Shaping a minibinder for a Delftia SMI1/KNR4 family protein

A tyrosine on a surface loop marked the binding site of the target, an SMI1/KNR4 family protein from Delftia. Both helices of a 64-residue minibinder lay against it. All structures and binding effects described here were computed, not measured, and may be mistaken.

Target sequence: MTNIHSLMLNYQREMKNIGEMIGFPSAAKVINENKIYAIDGVTKYDLSPMLRDRFIFCDRWDDFYLSQNMLSLDEINSFPYNAKLVEWISLRKENWDHVPPESVGDSFCSIFSFNPYEPEEIYIDWSDSRKEPTIWHCAQSDYYKYDNLEEFFMEISKI

Starting binder: PLSLTPAEKELAEFYLEELFYYASLKKRGELTPEEEEAYEEVKEAYREFREAVGRRRRAFRERR

Predicted structure:
């Protein structure tokens, strides 16, 4: 069992302990694709070890955190062709703060999770050329930065 | 709780449906002055809803 797998299970346990009702992770799918697209629809990155382990844990996870849906690799990689998601980002940019953070840019970000009710997303930020990408939680005008996916799960488990 | 309640989810869906409708009219250049005013009203209502949710979540995070 990988550290990411253990952290994701621990997150479920902690949310149960505080009475927070979250959704359930789906069954994992075989990973046929070794690449993950940025939101620009053309730039691709190699899955990092932590991200690979996340997709080994589950394919998708609806209502996993603050009513957000953790997206499948297929959904992430089809993002520029998903008219609903494109309309959502356009609406958010028109009405709210920049998403993702202005300093990162579309060619350096992949979407990690999507909130169907609020302008709140989690992005994978590839701009630092590190082995594990930075995680950004963009919540309205508040931006929360995590050094990697393990740190993200450790921190949200402390709620 | 951190998650939206069912009532809050329903309200958010209503506001977003209205926002998408007006945004599509604006993109096509079909937004009348009356519809532009309605669009601004929906934007304001949704913003107030979002600020209330945000305040609740920040307060919860600060208490842990």
């Amino acid at each position: 069992m990988t550290n990411i797998h253990s952290l994701m299970l621990n997150y479920q346990r902690e949310m149960k302990n505080i009475g927070e009702m979250i959704g359930f992770p789906s069954a994992a799918k075989v990973i046929n694709e070794n690449k993950i697209y940025a939101i620009d629809g053309v730039t691709k990155y190699d899955l990092s070890p932590m991200l690979r382990d996340r997709f080994i844990f589950c394919d998708r996870w609806d209502d996993f955190y603050l009513s957000q849906n953790m997206l499948s690799l297929d959904e992430i990689n089809s993002f520029p062709y998903n008219a609903k998601l494109v309309e959502w980002i356009s609406l958010r940019k028109e009405n709210w703060d920049h998403v993702p953070p202005e300093s990162v840019g579309d060619s350096f970000c992949s979407i990690f999770s999507f909130n169907p009710y609020e302008p709140e997303e989690i992005y994978i930020d590839w701009s630092d050329s590190r082995k594990e990408p930075t995680i950004w939680h963009c919540a309205q005008s508040d931006y929360y930065k995590y050094d990697n996916l393990e740190e993200f799960f450790m921190e949200i488990s402390k709620i | 709780p951190l998650s939206l309640t069912p009532a809050e989810k329903e309200l958010a869906e209503f506001y977003l449906e209205e926002l998408f409708y007006y945004a599509s009219l604006k993109k096509r250049g079909e937004l009348t002055p009356e519809e532009e005013e309605a669009y601004e009203e929906v934007k304001e209502a949704y913003r107030e809803f979002r600020e209330a949710v945000g305040r609740r979540r920040r307060a919860f995070r600060e208490r842990r």

That tyrosine, Tyr117, was surrounded by binder Leu4, Lys9, Ala12, Glu13 and Leu16. The binder's first helix continued over target Trp88 and Leu91, while its second crossed target Asn95, Trp96 and Pro119. Each mutant was made from the best design so far, called the working design, and compared with it.

Predicted affinity fell sharply after R50K/R61K. In the second helix, binder Arg50 had rested on target Pro119 and Gln140, while binder Arg61 had only grazed the surface. Both mutations preserved charge, but the mutant could not be placed reliably on the target, so its contacts offered no explanation.

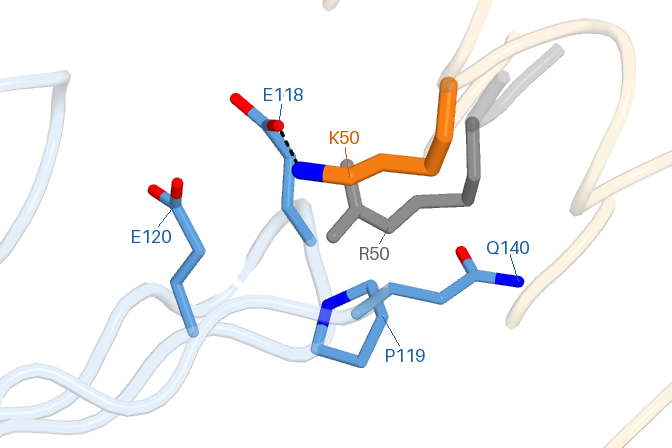
R50K beside target Glu118, Pro119, Glu120 and Gln140, with the old side chain gray, the new one orange and target residues blue. The close-ups each come from a single predicted structure, whose polar contacts are dashed; the description keeps to bonds found in a majority of the models.

The L16M/L19W/E51A mutant, modelled with the target, seemed no different as a binder. In the first helix, Met16 kept leucine's contacts with target Trp88 and Tyr117, while the bulkier Trp19 met target Asn95 instead of Leu91. Binder position 51 had no steady partner either way. Elsewhere, a new salt bridge may have offset some lost packing.

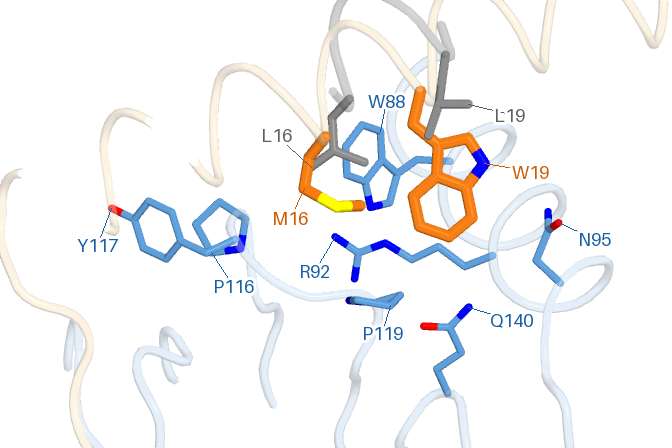
L16M and L19W near target Trp88, Asn95 and Tyr117.

Against the working design, Y39S/Y46W was predicted to bind more weakly. In the second helix, the short Ser39 lost tyrosine's hydrogen bond to target Glu94. Binder Trp46 still lay against target Trp96 and Pro119 but gave up the hydrogen bond to the backbone of Tyr117. Either lost bond could have mattered.

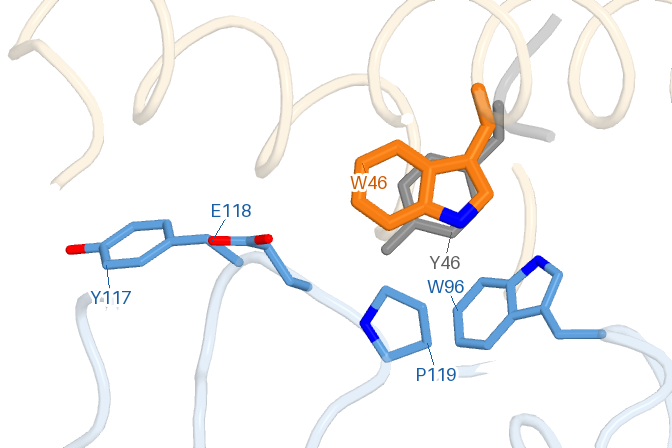
Y46W among target Trp96, Tyr117, Glu118 and Pro119.

When R58N/F60Y was introduced, the computed verdict was essentially no change. Late in the second helix, Asn58 gave up a salt bridge to target Asp142, while Tyr60, with its added hydroxyl, hydrogen-bonded to target Glu20 and the backbone of Ile18. Gain and loss may have balanced.

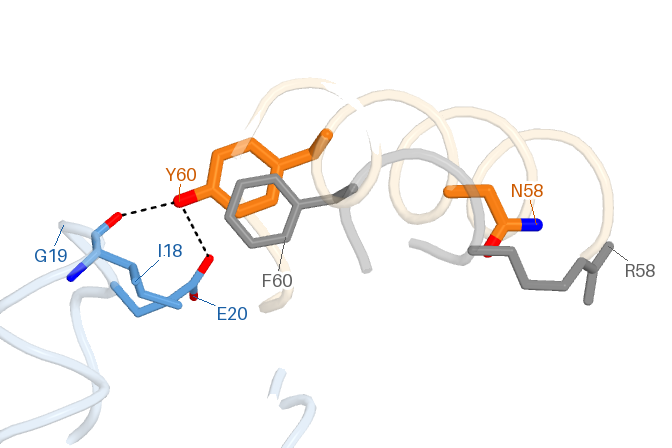
F60Y and R58N with target Ile18, Gly19 and Glu20, the old binder overlaid on the new pose.

With L2H/K9L in place, the modelled binder underperformed the working design. In the binder's opening loop, His2 stayed against target Glu20 and Leu66, but nearby Leu4 lost its backbone hydrogen bond to target Ser67. Binder Leu9 still touched target Tyr117 but could not form lysine's salt bridge to Asp63. The two mutations' effects could not be separated.

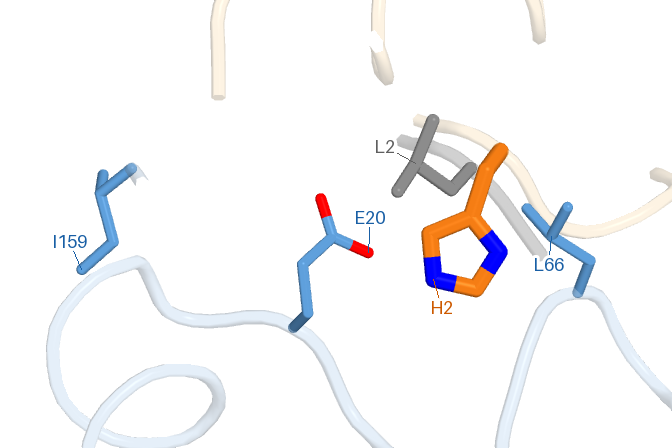
L2H beside target Glu20, Leu66 and Ile159.

Predicted affinity was about the same after P1M. At the binder's amino terminus, proline and methionine alike only brushed target Glu20.

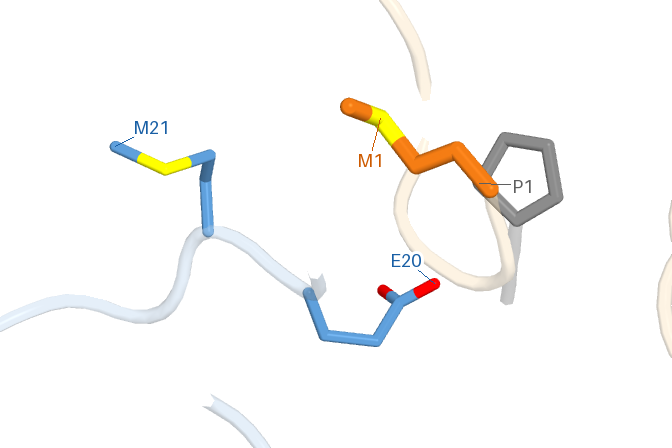
P1M near target Glu20 and Met21.

The modelled V53R mutant seemed neither stronger nor weaker. Arg53 reached from the second helix to form a salt bridge with target Glu118, which valine had scarcely touched. Binder Arg57, however, lost its own bridge to that glutamate, so one arginine probably just replaced the other.

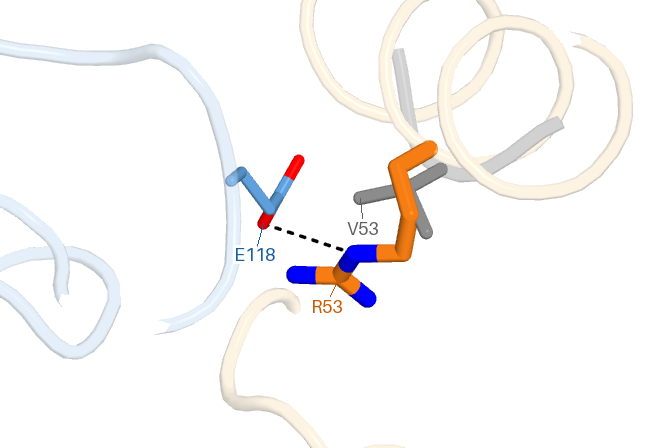
V53R beside target Glu118.

Compared with the working design, L2Q/S3A/L19A was predicted to bind far more weakly. Binder Gln2 kept contact with target Leu66 but lost both packing and a backbone hydrogen bond at Glu20. Binder position 3 remained marginal, and the small Ala19 hardly reached target Leu91. Removing leucines from two separate patches plausibly loosened both.

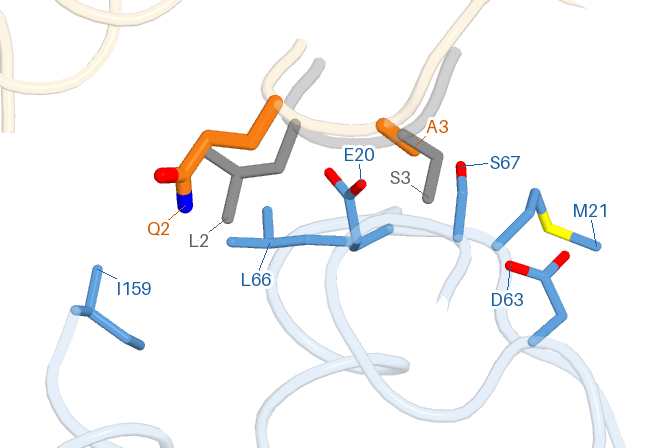
L2Q and S3A near target Glu20, Leu66 and Ser67.

For L4M/A23K/R61K, the computed verdict was impaired binding. In the opening loop, Met4 held on to target Ser67 and Tyr117 but no longer packed against Glu118, and binder Lys61 had no steady partner. Lys23, in the first helix, gained contact with target Leu91 and a salt bridge to Glu94, evidently without making up the difference.

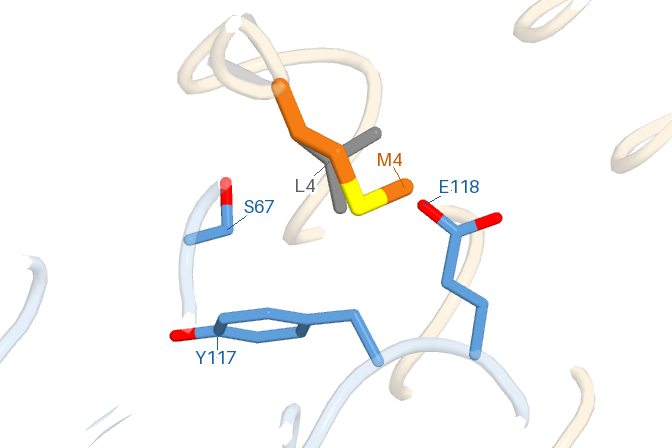
L4M beside target Ser67, Tyr117 and Glu118.

Carrying F60L/R64E, the binder was expected to fall short of the working design. Near its carboxyl end, Phe60 and Arg64 had both leaned on target Ile159, the arginine also on Lys158. The smaller leucine and the acidic glutamate largely let go, which may have freed this end of the binder.

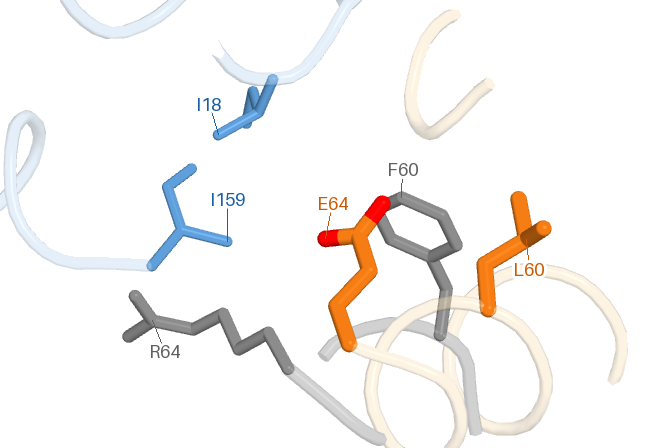
R64E and F60L with target Ile18 and Ile159, the old binder overlaid on the new pose.

Predicted affinity hardly moved after R50Q. Binder Gln50 kept contact with target Pro119 and lost it with Gln140, suggesting that this position did not need a positive charge.

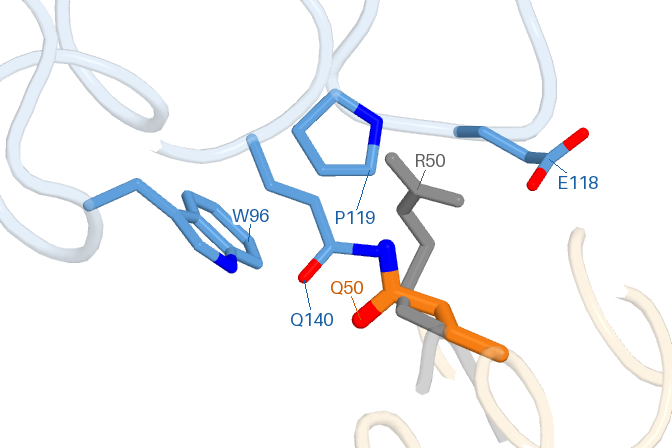
R50Q near target Trp96, Glu118, Pro119 and Gln140.

The L4F/K9E mutant, modelled in the complex, seemed a weaker binder. Its Phe4 kept leucine's contacts and added packing against target Ser67. Its Glu9 lost the salt bridge to target Asp63 and brought a like charge near that acid. The charge reversal was a plausible cause, though it was not tested alone.

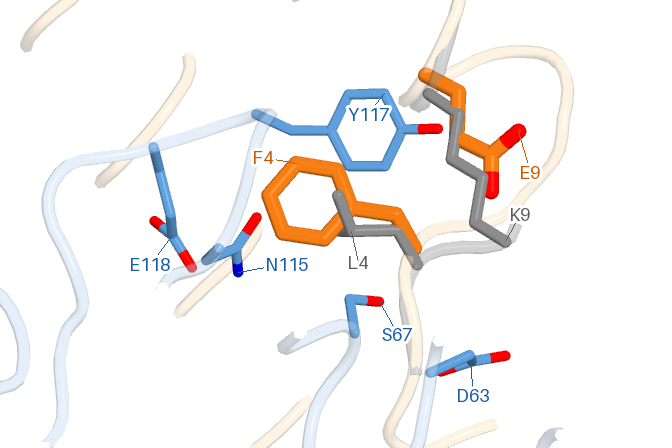
L4F and K9E near target Asp63, Ser67, Tyr117 and Glu118.

E13S/F20W/E51D and the working design were predicted to bind about equally. In the first helix, Ser13 nearly lost touch with target Tyr117, and Trp20 traded packing against target Glu87, Trp88 and Leu91 for a hydrogen bond to Glu87. Binder Asp51 stayed out of the interface. New contacts elsewhere, with target Trp96 and Ile18, may have compensated.

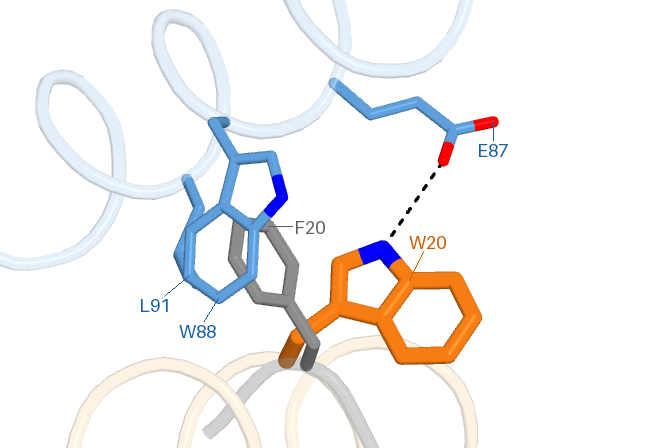
F20W beside target Glu87, Trp88 and Leu91.

When R61K was introduced alone, computed binding was essentially unchanged. Binder Lys61 lost only arginine's glancing contacts. The large predicted loss in R50K/R61K therefore probably arose from Lys50, or from the combination.

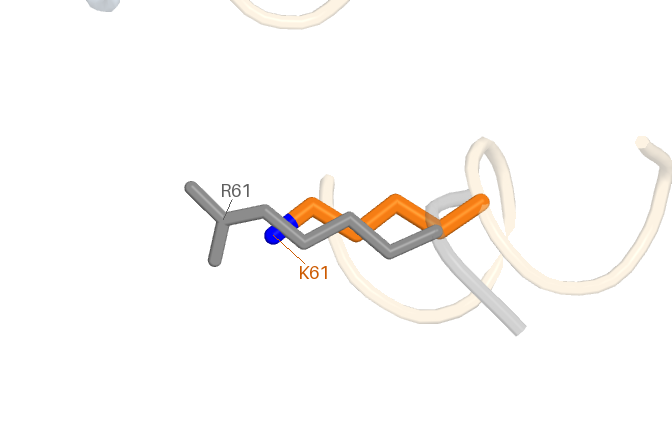
R61K with the old binder overlaid on the new pose and no target residue close enough to draw.

With R50I in place, the binder was predicted to outbind the working design, until then still the starting sequence. Its Ile50 kept contact with target Pro119 and Gln140 and added Glu118, although the bridge between binder Lys9 and target Asp63 lapsed. A branched, nonpolar side chain probably suited the proline ring better than the flexible, polar-tipped arginine, lysine or glutamine. R50I was carried forward.

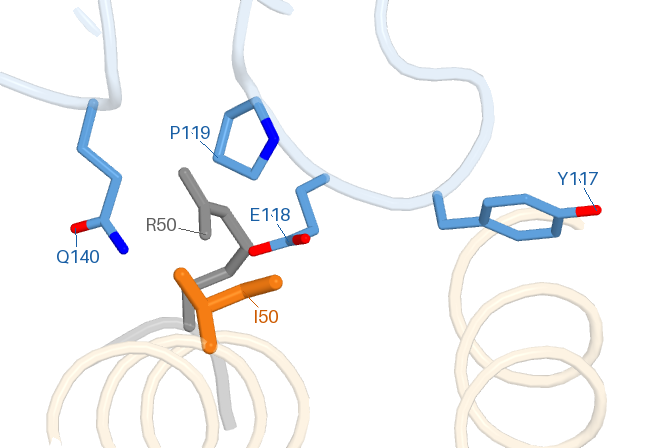
R50I among target Tyr117, Glu118, Pro119 and Gln140.

Predicted affinity stayed level after A23V/F49Q/R64E, and these mutations were not kept. Binder Val23 only grazed target Leu91, and position 49 in the second helix had no steady partner before or after. Binder Glu64 lost arginine's contacts with target Ile18 and Ile159, which suggested that they were dispensable and that F60L may have mattered more in the earlier pair.

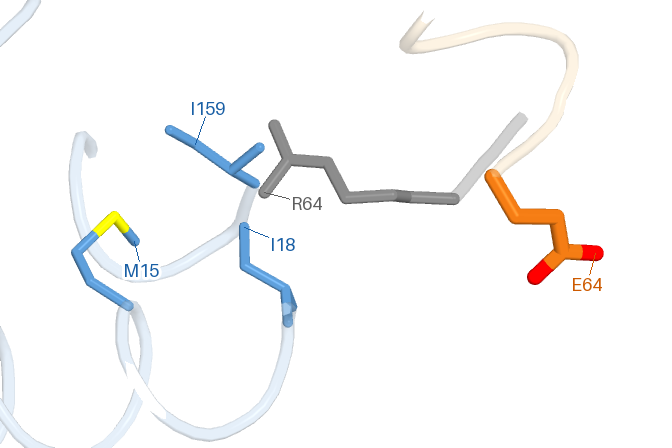
R64E near target Met15, Ile18 and Ile159.

The E35D/K43M mutant, modelled with the target, seemed a stronger binder and became the working design. Both positions lay in the second helix, but residue 35 made no steady target contact in either form. Binder Met43 gave up lysine's hydrogen bond to target Asn95, stayed against that residue and also reached Trp96. Methionine sits well on aromatic rings, making K43M the likelier contributor, though it was not isolated.

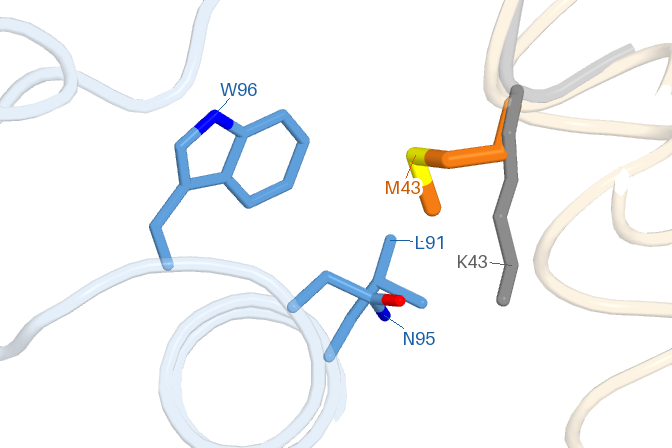
K43M beside target Leu91, Asn95 and Trp96.

Set against that working design, P1M/S3T/R64Q was predicted to bind more tightly and was kept. Binder Met1 now lay against target Met21, and binder Thr3 made a backbone hydrogen bond to target Glu20. At the binder's other end, Gln64 drew back from target Ile18 as Phe60 settled on it. A better-seated opening loop may explain the gain, but P1M alone had earlier been neutral, and no single mutation could be credited.

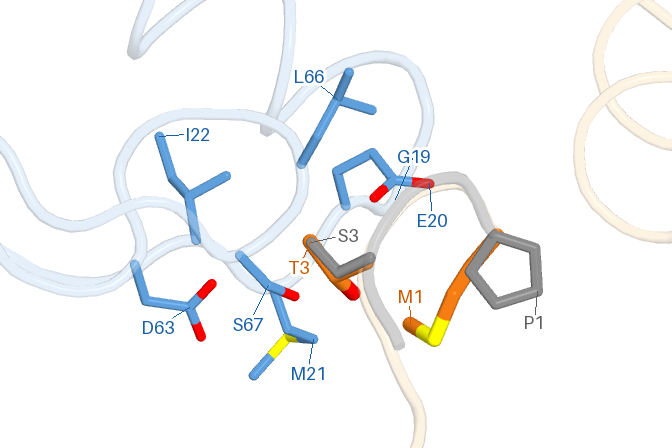
S3T and P1M near target Glu20, Met21, Asp63 and Ser67.

The best design overall carried P1M/S3T/E35D/K43M/R50I/R64Q. It had a confidently modelled interface and was predicted to bind far better than the start.

Final binder: MLTLTPAEKELAEFYLEELFYYASLKKRGELTPEDEEAYEEVMEAYREFIEAVGRRRRAFRERQ

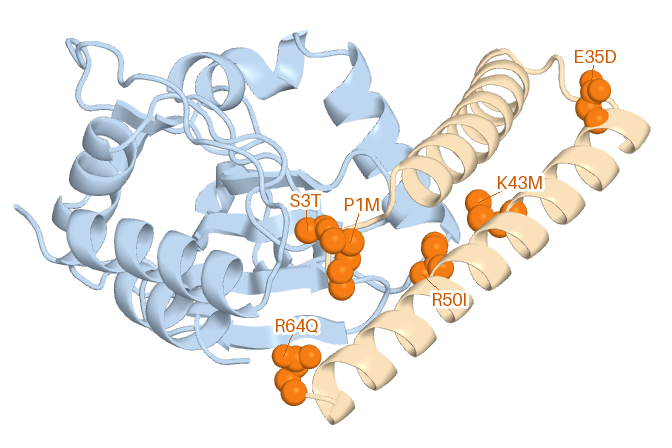
The final complex, with the target pale blue, the binder pale orange and side chains that differ from the start as orange spheres.

The predictions favored a binder that enclosed target Tyr117 with Leu4, Lys9, Ala12, Glu13 and Leu16, and hydrogen-bonded to its backbone through Tyr46. Binder Leu16 and Phe20 covered target Trp88, although methionine and tryptophan, respectively, were tolerated there. Along the second helix, the predictions favored nonpolar side chains over basic ones at two positions: isoleucine at 50 against target Pro119 and, less certainly, methionine at 43 against target Trp96. At the edges, they favored an opening loop bonded to target Glu20 and Ser67, with leucines at binder positions 2 and 4, and an aromatic ring at binder position 60. Binder Arg57 paired with target Glu118, and a second arginine there brought no predicted gain.

The changes to avoid were all seen in combination, so each remained only a suspect. They included lysine at binder position 50, polar residues at 2, replacement of Leu4 or Lys9, alanine at 19, leucine at 60, and loss of the tyrosines at 39 and 46.